# A minibinder against a Spirosoma tissue inhibitor of metalloproteinase

## The starting design

The starting design is a 68-residue minibinder set edge-on against a tissue inhibitor of metalloproteinase from Spirosoma. All structures and binding effects described here come from a predictive model, not from laboratory measurement.

Target sequence: MKFSYPTFAIAFLLSTTSIVTYACGCVRNPTWTLKDELNSSSLAVKGKVISVTDYIAPEFPWPQKLFRLVIKNKYKSPVNTPDTVSIITGQDGADCGYAFKIGKEYIVYATNWEQKDTIRKVIKESILDMFYTSICTLTKETNRKELVRLNRLTH

Starting binder sequence: RERERERGRYYVYIHIRKKGGGFFFFKKEVTVPRRDASLLLLLARLLARRINNNNDVDVAYSVRERRQ

Modelled complex:
């Protein structure tokens, strides 16, 4: 019997990717609704991602990702939220980071970036425009059905 | 093999979001042999599942090695 080249390739790839030092999981409440997502969020917006930078918090040994998001529609936001905000998320999927693409529009559900998770409290004004999201929220590429639902729920 | 016995530093993150609003964030650093990192992930998942089963919450968990 002759083993095919696809079989060898798969075995080789598995043997070369055997070290995994991080992972993320989401345990969803089966009855979690969009209203529940809104209630658990401080920010719910449609916006366009315009840039990405690393964000360094001294309490983590690796940088997080900071995406700048130009808000197109606000469904929920704190008072005095500017039109462009910073969305902090994990470095990659293992940190539960959402893989935003620059130039694309998203529906973003986020919470305020907690002060206890950053030692850089000296920049208090930037904290008001900093939010956290992850792949375990309902954040997603924009779509019309969810925008209609958001509009209904927030009026 | 020797790398698997070396001790690694890991952060365990658990984010809990409640149906009625509010959240809780838990972070803990642990040091274990690298071969036990998958056990840490399993334990975090089991804890997250227990928390979810007993409450009206969503739970996110992650385990990540601290470099340097």
């Amino acid at each position: 019997m002759k083993f095919s080249y696809p079989t060898f390739a798969i075995a080789f790839l598995l043997s070369t990717t055997s070290i995994v030092t991080y992972a993320c999981g989401c345990v969803r409440n089966p009855t979690w609704t969009l209203k529940d997502e809104l209630n658990s969020s401080s920010l719910a917006v449609k916006g366009k991602v315009i840039s990405v930078t690393d964000y360094i918090a001294p309490e983590f040994p690796w940088p997080q990702k900071l995406f700048r998001l130009v808000i197109k529609n606000k469904y929920k936001s704190p008072v005095n939220t500017p039109d462009t905000v910073s969305i902090i998320t994990g470095q990659d999927g293992a940190d539960c980071g959402y893989a935003f693409k620059i130039g694309k529009e998203y529906i973003v559900y986020a919470t305020n970036w907690e002060q206890k998770d950053t030692i850089r409290k000296v920049i208090k004004e930037s904290i008001l425009d900093m939010f956290y999201t992850s792949i375990c929220t309902l954040t997603k590429e924009t779509n019309r059905k969810e925008l209609v639902r958001l509009n209904r729920l927030t009026h | 093999r020797e790398r698997e016995r070396e001790r690694g530093r890991y952060y365990v993150y658990i984010h809990i979001r409640k149906k009625g609003g509010g959240f809780f964030f838990f972070k803990k650093e642990v040091t274990v042999p690298r071969r036990d990192a998958s056990l840490l992930l399993l334990l975090a998942r089991l804890l997250a599942r227990r928390i979810n089963n007993n409450n009206d919450v969503d739970v996110a968990y992650s385990v990540r090695e601290r470099r340097q």

The binder's strand 3 pairs with the target backbone at Thr21, Ala23, Gly25 and Val27, and helix 1 lies against the same stretch. Strand 1 reaches from target Phe60, Pro61 and Trp62 to Trp32 and Glu37. Each variant is compared with the parent, the best design up to that point.

## Strand 3 and the loop beside target Trp32

The first variant changes alanine 48 to glutamate, alanine 60 to glutamate and tyrosine 61 to asparagine. These residues respectively graze target Val27, meet Cys136, and cover Gly25 and Val27. The calculation disfavors the variant. Binder Glu60 gains hydrogen bonds to target Tyr132 and Ser134, while binder Asn61 keeps its backbone pairing but leaves Val27. Lost nonpolar cover may outweigh the new bonds, though the three effects cannot be separated.

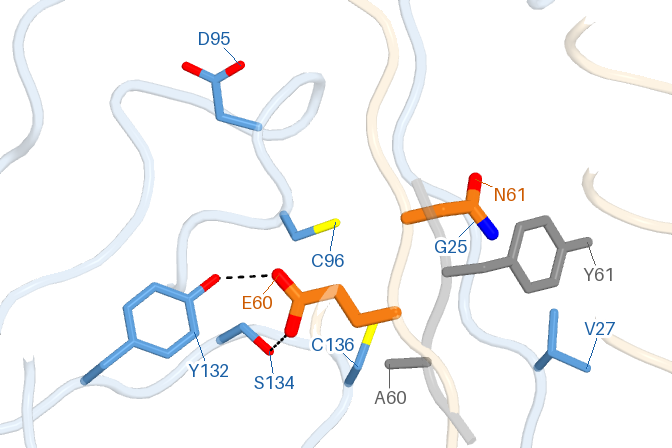
Tyrosine 61 to asparagine and alanine 60 to glutamate, with old side chains gray, new ones orange and target residues, including Val27, Tyr132 and Ser134, blue. These views use one predicted model apiece and draw its polar contacts as dashes; the text goes by what most predictions agree on, which may be fewer bonds.

Next come lysine 19 to arginine, arginine 64 to histidine and glutamate 65 to aspartate. The lysine contacts target Thr31, Trp32 and Asp36, the arginine forms salt bridges with Asp92 and Asp95, and the glutamate pairs with Thr21. This variant is predicted to bind worse. Binder Arg19 makes only glancing contact, Asp65 keeps the pairing, and His64 hydrogen-bonds to target Asp95 without either salt bridge. A shorter, mostly neutral histidine plausibly suits this acidic patch less well, but it is not tested alone.

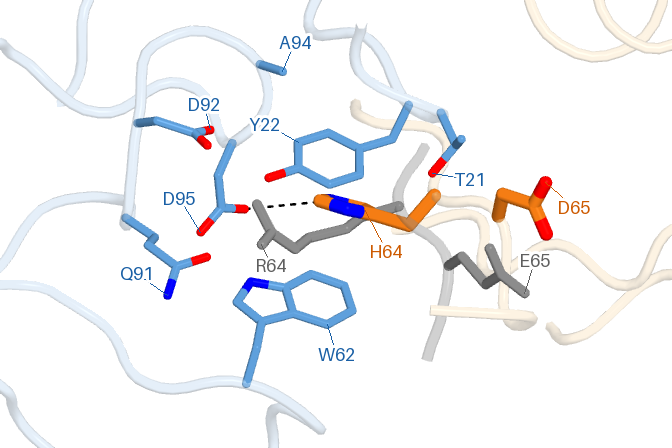
Arginine 64 to histidine and glutamate 65 to aspartate, with target Thr21, Asp92 and Asp95.

Tyrosine 61 to phenylalanine removes the hydroxyl from the ring over target Gly25 and Val27. The variant ranks level with the parent, which is retained. All contacts at this position persist, suggesting that the hydroxyl is dispensable.

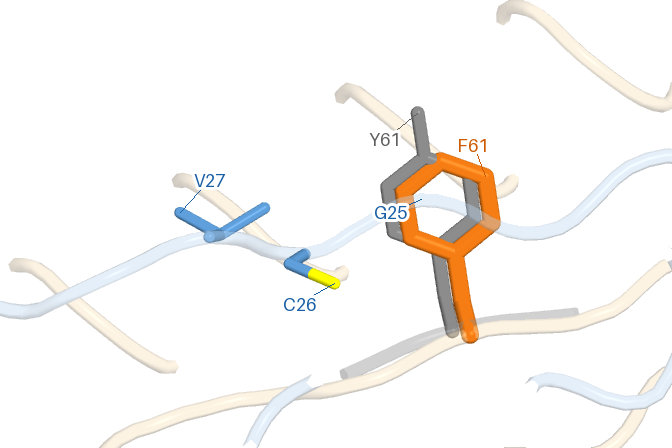
Tyrosine 61 to phenylalanine beside target Gly25, Cys26 and Val27.

Lysine 18 to glutamate reverses a charge that only brushes target Trp32 and Ser40. The substitution is predicted to be harmless, without displacing the parent. Glutamate is equally peripheral, which probably explains the tolerance.

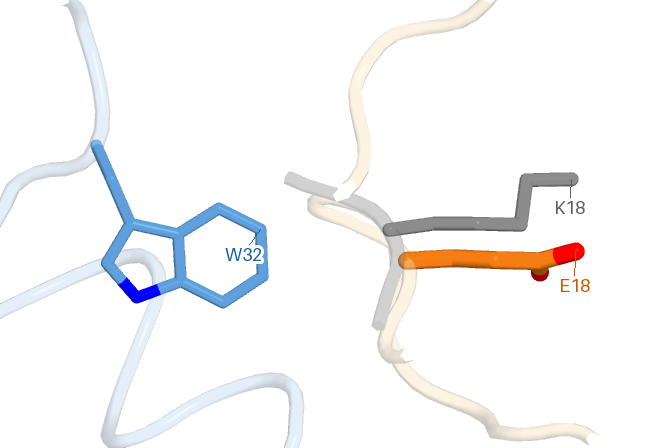
Lysine 18 to glutamate near target Trp32.

Serine 62 to threonine adds a methyl group to a residue in light contact with target Ala23, Cys24, Ala94 and Cys96. The ranking is essentially unchanged, and serine stays. Threonine also grazes target Asp95 but apparently finds nothing substantial to fill.

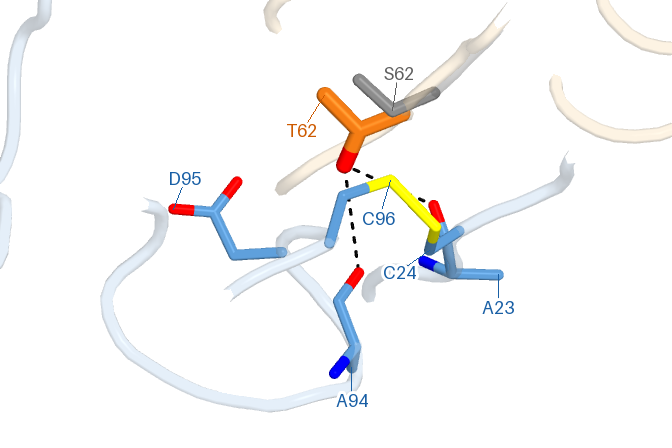
Serine 62 to threonine among target Ala23, Cys24, Ala94, Asp95 and Cys96.

## Helix 1 and the strand 1 face

Leucine 41 to isoleucine reshapes the side chain resting on target Ala23. The calculation favors this variant, and it becomes the parent. Isoleucine keeps that contact and adds target Val20, so its branching probably fits this small nonpolar patch better.

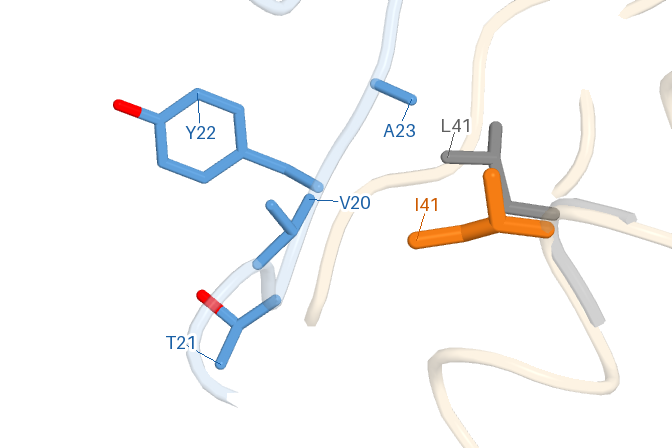
Leucine 41 to isoleucine beside target Val20 and Ala23.

Tyrosine 13 to phenylalanine alters a ring lying against target Phe60 and Trp62. Predicted binding is about the same, and tyrosine is kept. The new ring holds Phe60 and trades Trp62 for target Tyr132, apparently an even exchange of aromatic neighbors.

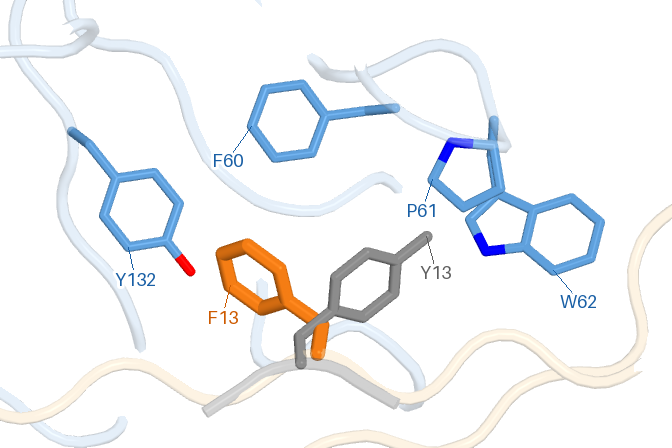
Tyrosine 13 to phenylalanine among target Phe60, Trp62 and Tyr132.

Asparagine 52 to tyrosine replaces a helix residue that contacts target Val27 and hydrogen-bonds to its backbone. The variant ranks far worse. Tyrosine spreads across target Val27, Asn29 and Pro30, but the hydrogen bond is gone. The site likely needs a compact polar group, for which extra contact area is no replacement.

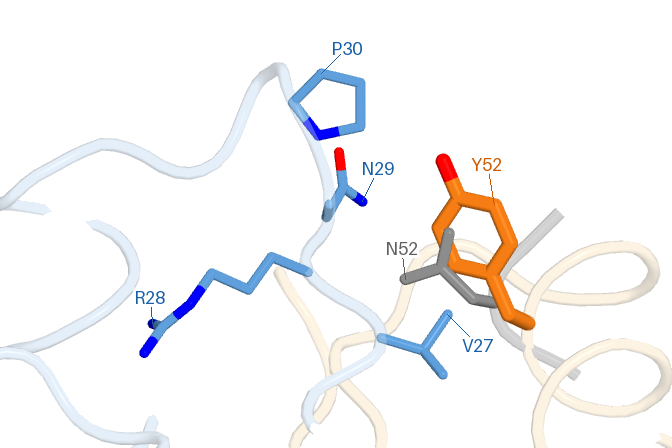
Asparagine 52 to tyrosine beside target Val27, Asn29 and Pro30.

Another variant combines tyrosine 11 to histidine, lysine 19 to valine and valine 57 to methionine. The tyrosine lies on target Pro61 and Trp62, the lysine contacts Thr31, Trp32 and Asp36, and the valine's backbone bonds to Asn29. The combination is predicted to be harmful. Histidine keeps both neighbors, the new valine retains only Trp32, and methionine loses the backbone bond. Binder Arg17 also changes partners, so no single cause stands out.

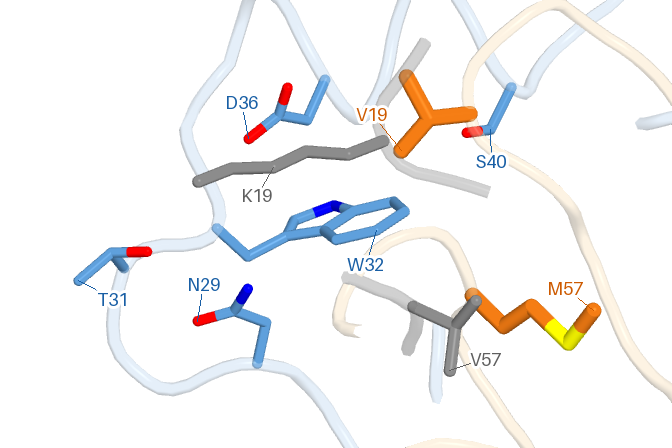
Lysine 19 to valine and valine 57 to methionine, with target Asn29, Thr31, Trp32 and Asp36.

Isoleucine 41 to tyrosine places a large ring at the contact with target Val20 and Ala23. It is predicted to bind worse. Only the Ala23 contact remains, as with the original leucine, suggesting that reaching Val20 depends more on shape than on size.

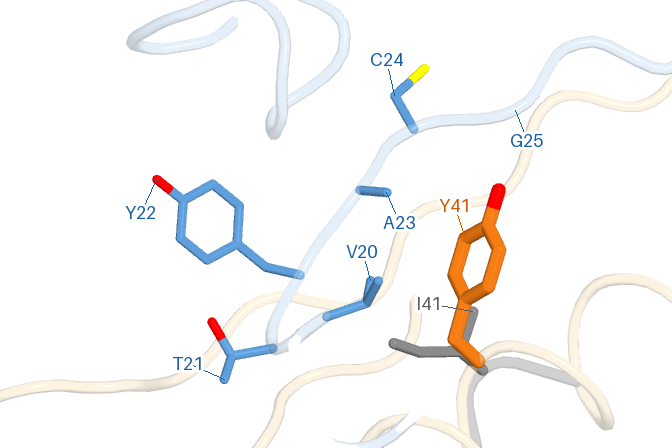
Isoleucine 41 to tyrosine along target Val20 to Gly25.

Lysine 19 to serine shortens the side chain that meets target Thr31, Trp32 and Asp36. The calculation shows no clear preference, and the parent stands. Serine gives up these contacts and merely skims target Asn39 and Ser40. The lysine thus seems dispensable, which points toward the other substitutions in the two earlier combinations that replaced it.

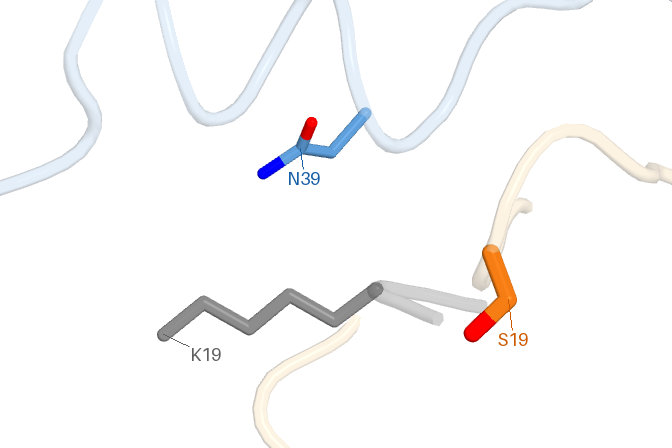
Lysine 19 to serine near target Asn39, with the old binder overlaid on the new pose.

## Strand 3 and the aromatic patch

Aspartate 58 to asparagine neutralizes a residue that lies against target Arg28 and Trp32, forms a salt bridge with Arg28 and bonds to the Asn29 backbone. The variant ranks better and becomes the parent. Asparagine keeps these contacts except the salt bridge, and binder Val57 loses its bond to target Asn29, so the contacts do not explain the gain. A neutral amide may be easier to bury, or may avoid repulsion from target Glu37, which is close to the aspartate in the starting design.

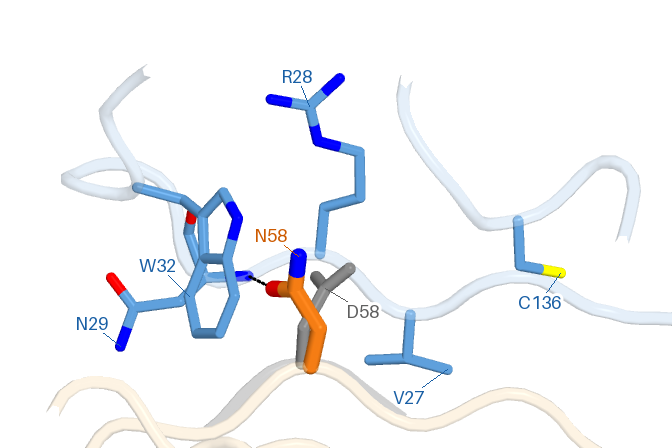
Aspartate 58 to asparagine beside target Arg28, Asn29 and Trp32.

Tyrosine 11 to alanine removes the ring from target Pro61 and Trp62. The predicted effect is neutral, leaving the parent in place. Alanine touches target Phe60 and Trp62, and binder Phe25 gains target Trp113, so a shift in pose may compensate for the ring.

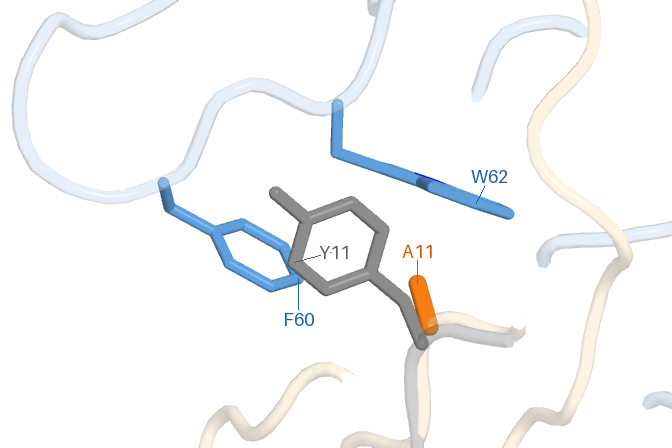
Tyrosine 11 to alanine near target Phe60 and Trp62, with the old binder overlaid on the new pose.

Tyrosine 11 to alanine is then combined with aspartate 56 to glycine and alanine 60 to glutamate. In the parent, these residues respectively cover target Pro61 and Trp62, graze Asn29 and Trp32, and meet Cys136. The variant is predicted to bind better, and all three substitutions are carried forward. The alanine retains Trp62, the glycine's backbone bonds to Asn29, and the glutamate reaches target Cys96 and hydrogen-bonds to Tyr132 and Ser134. These polar contacts may account for the gain, but neither glycine nor glutamate is tested alone, and the same glutamate appears in the disfavored first variant.

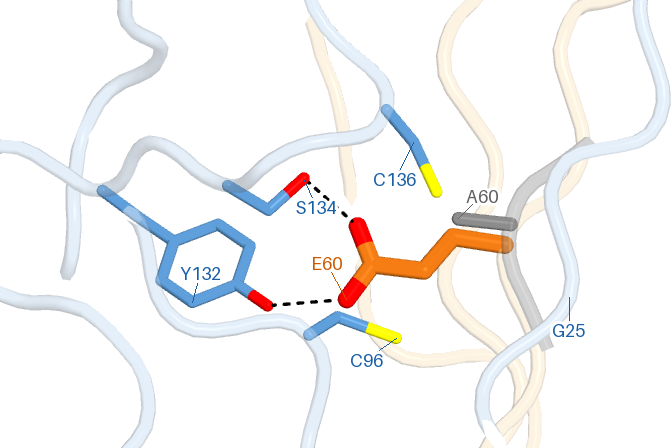
Alanine 60 to glutamate among target Cys96, Tyr132, Ser134 and Cys136.

A further variant changes lysine 18 to methionine, phenylalanine 24 to asparagine and lysine 27 to serine. Binder Lys18 is peripheral, whereas Phe24 sits against target Phe60, Trp113 and Tyr132, and binder Lys27 runs along target Glu59, Phe60 and Trp62 and bonds to Gln115. The calculation disfavors the combination. Methionine remains peripheral, while asparagine and serine keep only marginal contact. Uncovering the target's aromatic patch is the likely cost, though it cannot be assigned to one substitution.

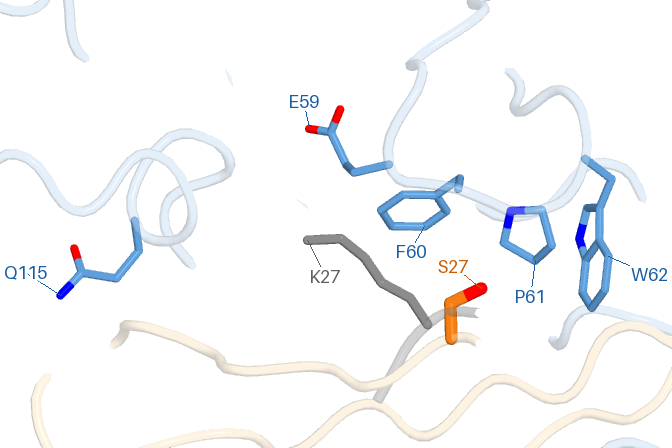
Lysine 27 to serine near target Glu59, Phe60, Trp62 and Gln115.

Glutamate 65 to lysine reverses a charge that, in this parent, only skims target Thr21. The substitution is predicted to be harmful. Lysine forms a backbone hydrogen bond with Thr21, so the local contacts offer no explanation. Farther away, binder Tyr13 loses its bonds to target Asp95 and Tyr132, which may contribute.

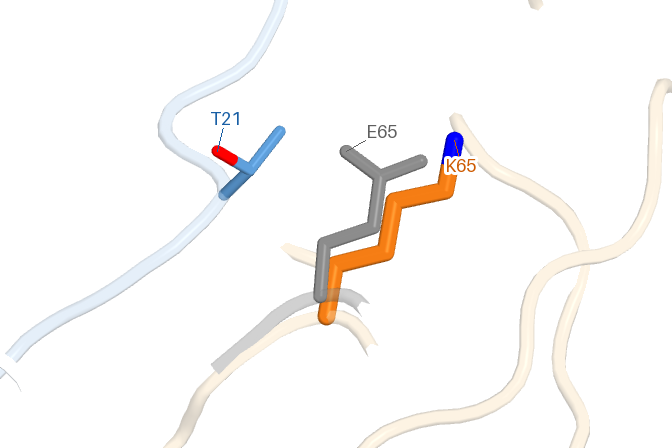
Glutamate 65 to lysine beside target Thr21.

## The complex and the target's preferences

The best design carries Ala11, Ile41, Gly56, Asn58 and Glu60. It ranks far better than the starting design, and its interface is predicted with confidence.

Final binder sequence: RERERERGRYAVYIHIRKKGGGFFFFKKEVTVPRRDASLLILLARLLARRINNNNGVNVEYSVRERRQ

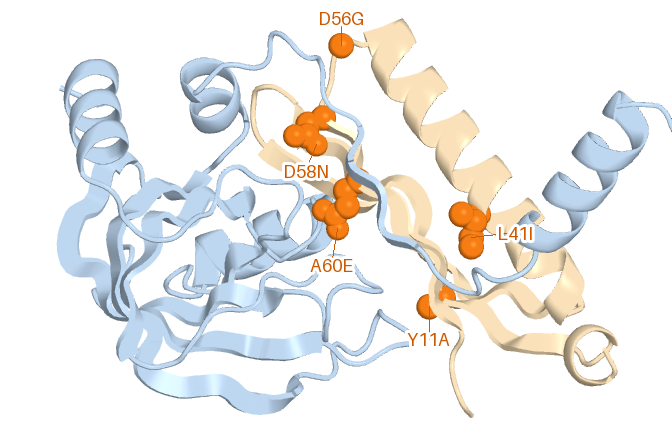
The final complex, with the target pale blue, the binder pale orange and side chains that differ from the start shown as orange spheres.

The predictions favor a binder whose residues 59, 61 and 63 pair with the target backbone at Val27, Gly25 and Ala23. Along that stretch, the clearest preferences are isoleucine at binder position 41, a small hydrogen-bonding side chain at 52 and a neutral amide at 58. Either tyrosine or phenylalanine serves at 13 and 61, while positions 11, 18, 19 and 62 each tolerate a substitution.

Combined substitutions give weaker support for binder Gly56 and Glu60, for an arginine at 64 facing target Asp92 and Asp95, and for an aromatic ring at 24 and a long side chain at 27 over the target's aromatic patch. The predictions argue against tyrosine at binder position 41, lysine at 65 and, most strongly, tyrosine in place of the asparagine at 52.